# Mutating a nanobody against a halobacterial output domain

The target is the Halobacterial output domain-containing protein from Halobacteria, possibly just one domain of it.

Target sequence: MVISSEPAVDPADLLERAYDDAIVYGDIDGETVLHEGPVRILANGWVELPTDRLLSPDAVHHIDTQ

Starting nanobody, numbered sequentially along the chain: QLQLVESGGGLVQPGGSLRLSCEASGFTVSTSNMGWYRQAPGKQRELVAFIDTSGSTIYADSVKGRFTISRDNAKNTVYLQMNSLRPEDTAIYYCAKLVIQPTPNRIDWKMYWGKGTPVTVSS

Computed backbone of the complex, before any changes:
């Protein structure tokens, strides 16, 4: 645990949460956009979309969260 | 160094059973997100079964009730028990480890794959 005047972000806290304005990419170059908008990222790496659809981790390359 | 070694594939008749093994080294299976995937000739690789760090499992609809993913933490090994095999289960089966690398603005998914073990279901 790191203590400072501004707490460091624990990487585990970036999972199991919702993001309002994310871009989900299927490849390293960002040419395949799987979803844009709200998502929930689960601790096991599955991605939940607003319509109760789940993206399997093997389909996701990266997510930009801001 | 991270390694995944699959074994247990082979030729089996329809209705038969096989158990695939994936022995891991360089990391601990019990604290990892692990899966079995398969790729038939001319098809994309697809999920078969997934087991997360809590032991919760997810299966493709096509294998539910027939396949079971499990792990033996003492042997650092993940298994896929395949029952009631069908010709459409013919594929190369791959063990995989999922690593998630979260940072404040970006989260990356990285899949580590084994070499694969071929399974043929044929009369």
């Amino acid at each position: 645990m790191v203590i400072s005047s501004e707490p460091a972000v624990d990487p585990a806290d970036l999972l199991e949460r919702a993001y309002d304005d994310a871009i989900v990419y299927g490849d390293i170059d960002g040419e395949t956009v799987l979803h844009e908008g709200p998502v929930r990222i689960l601790a096991n790496g599955w991605v939940e979309l607003p319509t109760d659809r789940l993206l399997s981790p093997d389909a996701v390359h990266h997510i930009d969260t801001q | 160094q991270l390694q995944l070694v699959e074994s247990g594939g082979g030729l089996v008749q329809p209705g038969g059973s096989l158990r695939l093994s994936c022995e891991a080294s360089g990391f601990t299976v019990s604290t990892s997100n692990m899966g079995w995937y398969r790729q038939a000739p001319g098809k994309q690789r697809e999920l078969v079964a997934f087991i997360d760090t809590s032991g919760s499992t997810i299966y493709a609809d096509s294998v539910k009730g027939r396949f079971t993913i499990s792990r033996d933490n003492a042997k650092n090994t993940v298994y896929l028990q395949m029952n009631s095999l069908r010709p459409e289960d013919t594929a190369i089966y791959y063990c995989a480890k999922l690593v998630i690398q979260p940072t404040p603005n970006r989260i990356d998914w990285k899949m580590y794959w084994g070499k694969g073990t071929p399974v043929t279901v044929s009369s």

All structures and changes in binding described here come from computation, not measurement.

## CDR2 beside target N44

Design 1. The F50Y variant's predicted grip on the target is looser than that of the starting nanobody. Binder F50, in CDR2, rests against target N44, W46 and P57. Tyrosine adds only a hydroxyl, but the variant cannot be placed reliably on the target, so no contacts explain the loss. The starting sequence remains the running best.

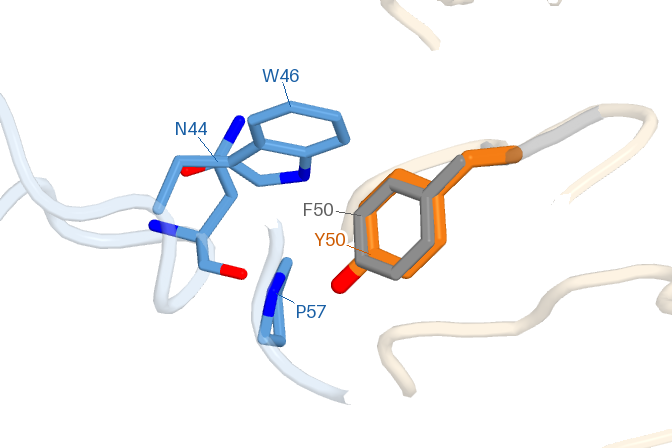
F50Y is overlaid on the earlier pose, with the old side chain gray, the new one orange, and target N44, W46 and P57 blue. Throughout, dashed lines are the polar contacts of just the one model drawn; the text goes by what most predictions agree on, which may be fewer bonds.

Design 2. D52H, when placed in the running best, shifts predicted binding very unfavorably. Binder D52, also in CDR2, lies against target N44, and the histidine variant has no dependable pose. A bulkier ring may fit poorly here, or the carboxylate itself may matter. D52 stays.

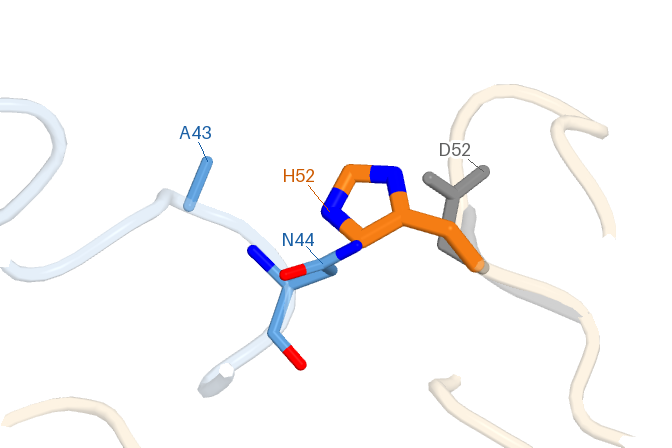
D52H is overlaid on the earlier pose beside target A43 and N44.

## CDR3 and CDR1 near target L14, Y19 and N44

Design 3. For the P102A variant, the interface is predicted to bind worse. Binder P102, in CDR3, meets a nonpolar patch formed by target P11, L14 and L15. Where the variant sits is uncertain, but alanine offers less surface and a freer backbone, and either could be costly. Proline is retained.

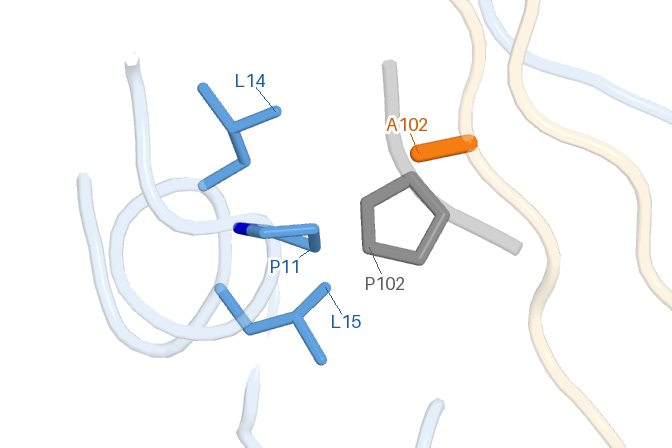
P102A is superimposed on the earlier pose with target P11, L14 and L15.

Design 4. Once N33L/P102I is made, the modelled interaction is preserved at about the level of the running best. In CDR1, L33 touches target N44 as asparagine did. I102 keeps target L14 and trades P11 and L15 for V9, while binder I107 loses target L15 and binder W109 loses target H62. Isoleucine may supply nonpolar bulk that alanine lacks, or the two mutations may offset each other. Neither is carried forward from this design.

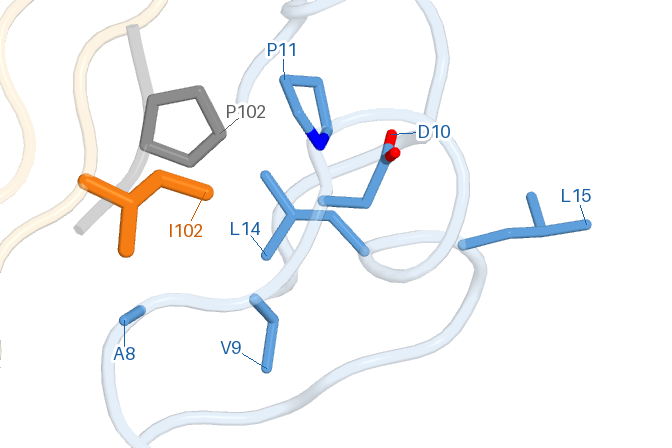
P102I is shown with target A8, V9, D10, P11, L14 and L15.

Design 5. Under I107Y, predicted affinity goes up. Binder I107, in CDR3, contacts target L15, Y19 and I41 and shares a backbone hydrogen bond with target I63. Tyrosine keeps all of these except L15, reaches target L14 and T65, and hydrogen-bonds to target Y19. Nearby, binder I100 gains target L14, binder P102 leaves target P11 and L15, and binder P104 loses its backbone hydrogen bond to target T65. A broad ring with a polar tip seems to suit this partly polar site enough to outweigh those losses. I107Y enters the running best.

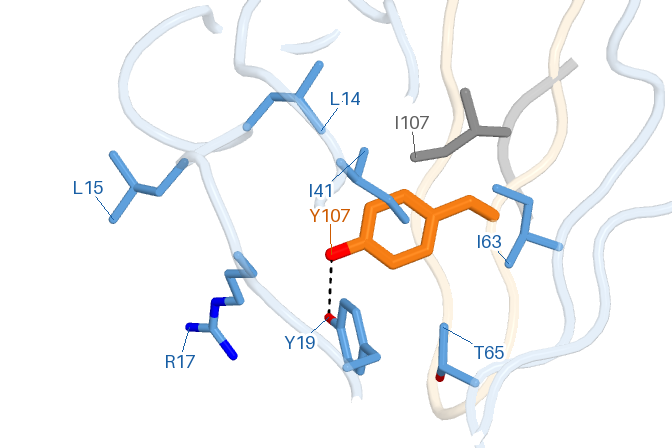
I107Y is shown among target L14, L15, R17, Y19, I41, I63 and T65.

## Around target N44, G45 and W46

Design 6. The predicted affinity conferred by F50Y, now made alongside Y107, exceeds that of the running best. The ring still lies against target W46 and P57, and its simple contact with target N44 becomes a hydrogen bond to that residue's backbone, a plausible source of the gain. Only I107Y separates this sequence from design 1, so the effect of F50Y depends on its background. Perhaps Y107 settles the binder where the hydroxyl can find its partner. F50Y is kept.

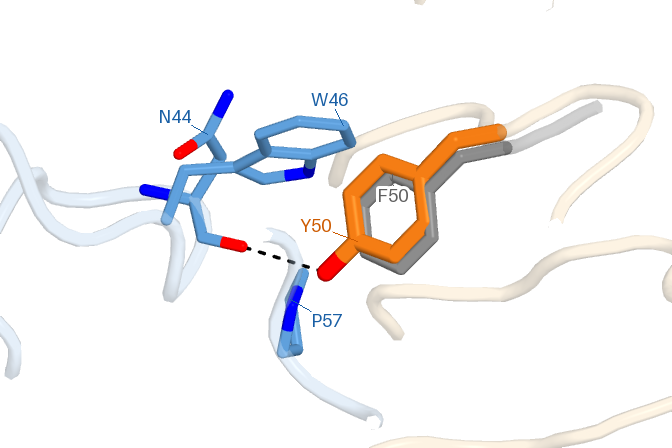
F50Y is shown against target N44, W46 and P57.

Design 7. The D52Y/I100T variant's computed grip is far looser than before. In the running best, binder D52 touches target N44, and I100 in CDR3 touches target L14 and G45. The variant yields no trustworthy pose. Crowding at 52 and loss of nonpolar surface at 100 are both possible, and this design cannot separate them. Both mutations are dropped.

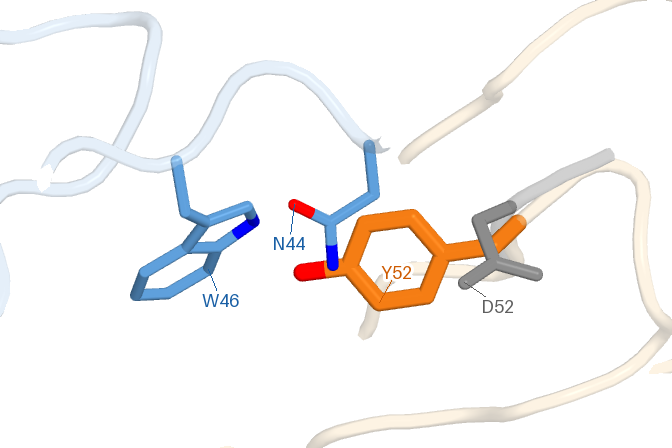
D52Y is overlaid on the earlier pose near target N44 and W46.

## CDR3 along target H61 to T65, and its neighbors

Design 8. N33L/W109Y, when placed in the running best, favorably shifts predicted binding. Binder L33 keeps the contact with target N44. In CDR3, W109 lies among target I41, V47, P57, V60 and I63, hydrogen-bonds to the backbone of target G45, and pairs backbone to backbone with target H61. Y109 preserves those hydrogen bonds, gives up I41 and V47, and settles against G45.

Elsewhere, binder P102 picks up target L14, binder R106 forms a salt bridge with target D64, and binder L98 loses target G45. The smaller ring may let the loop seat better, but neither mutation is tested alone, so the credit belongs to the pair. Both join the running best.

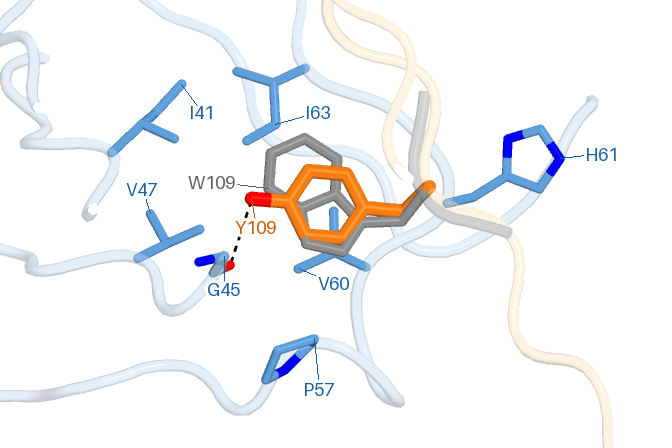
W109Y is shown with target I41, G45, V47, P57, V60, H61 and I63.

Design 9. For the Y109I variant, the interface is expected to bind far worse. No reliable placement emerges. Isoleucine has no hydroxyl to offer the backbone of target G45, and its short, branched shape probably cannot replace the ring against target P57, V60 and I63. Y109 stays.

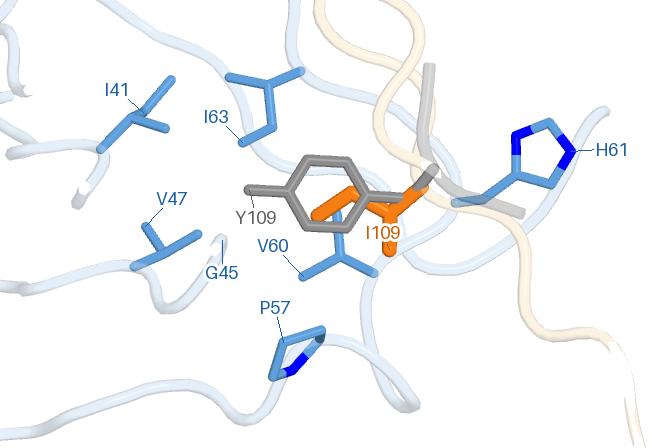
Y109I is overlaid on the earlier pose among target I41, G45, V47, P57, V60, H61 and I63.

Design 10. Once Y107M is made, the modelled interaction is undermined. Methionine holds on to target I41 and the backbone bond with target I63, but loses target T65 and Y19, including the hydrogen bond to Y19. The binder also moves: its Y50 gains contact with target N44, its I100 leaves target L14, and its R106 no longer bridges to target D64. A flexible nonpolar chain appears unable to stand in for the ring and hydroxyl. Y107 is retained.

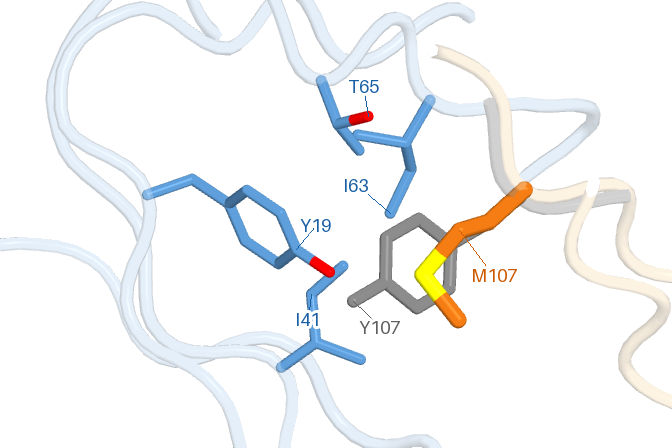
Y107M is shown with target Y19, I41, I63 and T65, the old binder overlaid on the new pose.

Design 11. Under I100S, predicted affinity goes down sharply. Binder I100 covers target L14 and G45, whereas the serine variant cannot be positioned with confidence. A small polar side chain probably leaves that surface poorly covered. This also fits the loss with D52Y/I100T, though it does not prove threonine was responsible there. I100 stays.

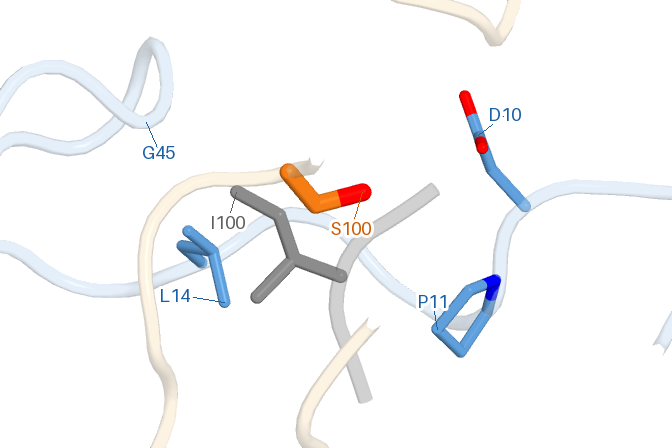
I100S is superimposed on the earlier pose with target D10, P11, L14 and G45.

Design 12. The computed affinity conferred by Y109H trails that of the running best by a wide margin. Histidine still touches target P57 and V60 and keeps the backbone pairing with target H61. However, it loses target G45 and I63, and hydrogen-bonds to the backbone of P57 instead. A ring that can hydrogen-bond is apparently not enough without the reach of tyrosine or tryptophan. The mutation is discarded.

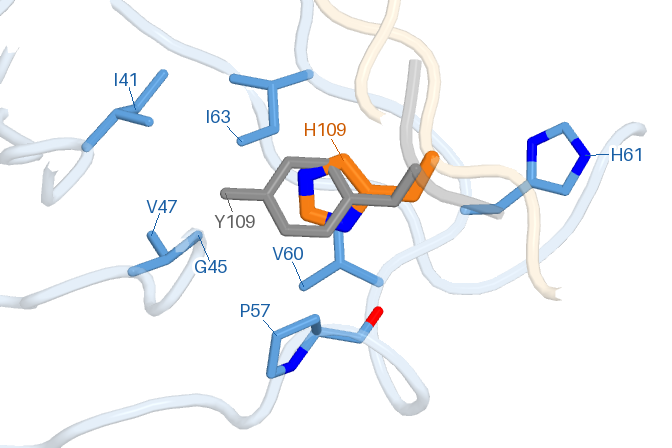
Y109H is shown among target I41, G45, V47, P57, V60, H61 and I63.

## The target's N-terminal loop and its P57–D58 surface

Design 13. The Q101T variant's predicted grip is hardly tighter or looser than before. Binder Q101, in CDR3, leans on target P7, while threonine makes no lasting contact. The salt bridge from binder R106 to target D64 also disappears, which suggests that neither interaction contributes much. The running best keeps Q101.

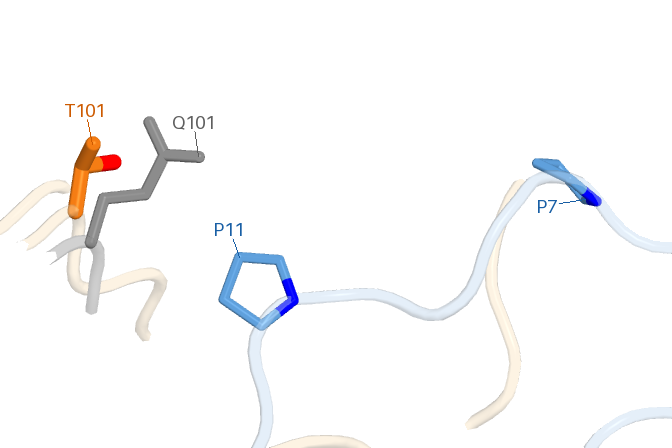
Q101T is shown near target P7 and P11.

Design 14. Y50R, when placed in the running best, shifts modelled binding strongly for the worse. Arginine forms a salt bridge with target D58 but abandons target W46, P57 and the hydrogen bond to the N44 backbone. Binder Y37 gains a hydrogen bond to target D58, while binder L47 loses target W46 and binder M111 loses target D58. The new polar contacts apparently cannot repay the lost aromatic and nonpolar ones. Y50 stays.

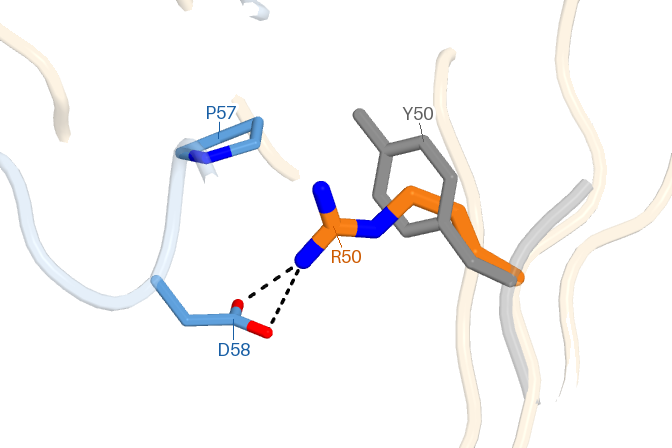
Y50R is shown with target P57 and D58, the old binder overlaid on the new pose.

Design 15. For the S32H variant, the interface is predicted to bind worse. Binder S32, in CDR1, only grazes target D10, and histidine just brushes target E6. Binder Q101 loses target P7, but that contact also vanishes in design 13 with little effect, so the contacts do not explain this result. S32 is kept.

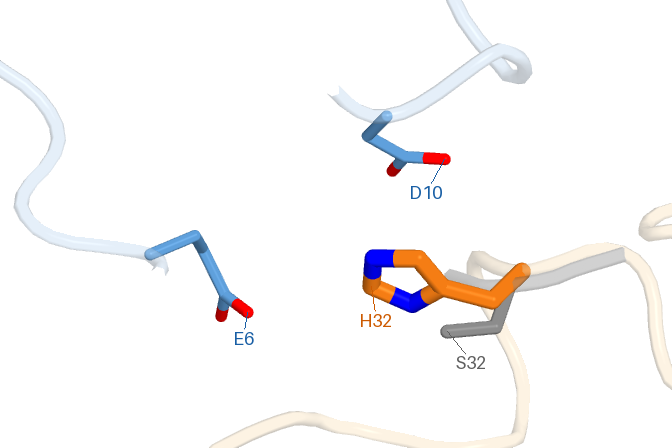
S32H is shown near target E6 and D10.

Design 16. Once L98W is made, the computed interaction is severely undermined. Both leucine and tryptophan at this CDR3 position rest on target P57. Binder Q101 loses target P7, and binder R106 loses its bridge to target D64. Design 13 tolerates both losses, so they are an unlikely cause. The large indole may strain the loop, though the contacts do not show this. L98 stays.

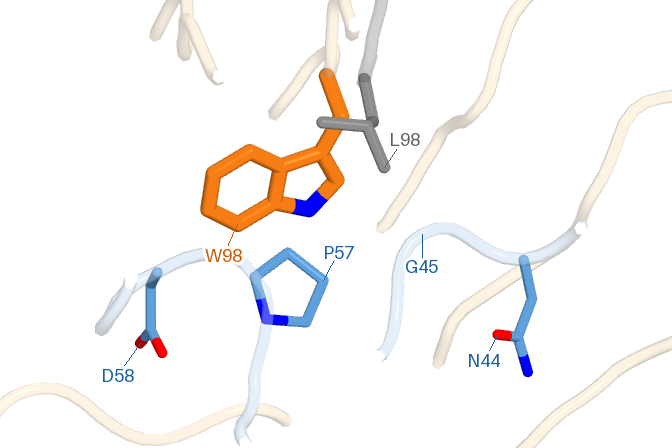
L98W is shown beside target N44, G45, P57 and D58.

## The whole interface

The best overall is design 8, which carries N33L/F50Y/I107Y/W109Y. It is predicted to bind far better than the starting nanobody, and its interface is modelled with confidence.

Final sequence: QLQLVESGGGLVQPGGSLRLSCEASGFTVSTSLMGWYRQAPGKQRELVAYIDTSGSTIYADSVKGRFTISRDNAKNTVYLQMNSLRPEDTAIYYCAKLVIQPTPNRYDYKMYWGKGTPVTVSS

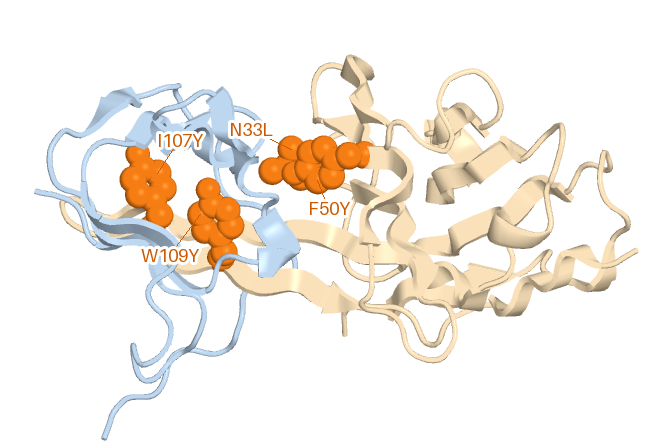
The final complex is shown with the target pale blue, the binder pale orange, and the side chains changed by N33L/F50Y/I107Y/W109Y as orange spheres.

The predictions favor a CDR3 whose backbone pairs with target H61, I63 and T65, supported by aromatic side chains that both cover surface and make hydrogen bonds. Binder position 107 does best with tyrosine, which meets target Y19 and I41. Position 109 favors a ring long enough to reach target G45 and I63, as tyrosine and tryptophan do. In CDR2, position 50 favors a ring against target W46 and P57, with tyrosine ahead of phenylalanine only when Y107 is present.

Around these anchors, the predictions favor keeping the binder's nonpolar I100 against target L14, its moderately sized L98 against target P57, and its short D52 beside target N44, along with P102 and S32. Binder position 101 tolerates threonine, and the separate value of L33 is unknown.

They disfavor isoleucine or histidine at 109, methionine at 107, serine at 100, alanine at 102, and the larger rings tried at 32, 52 and 98. They also weigh against trading the ring at 50 for a salt bridge.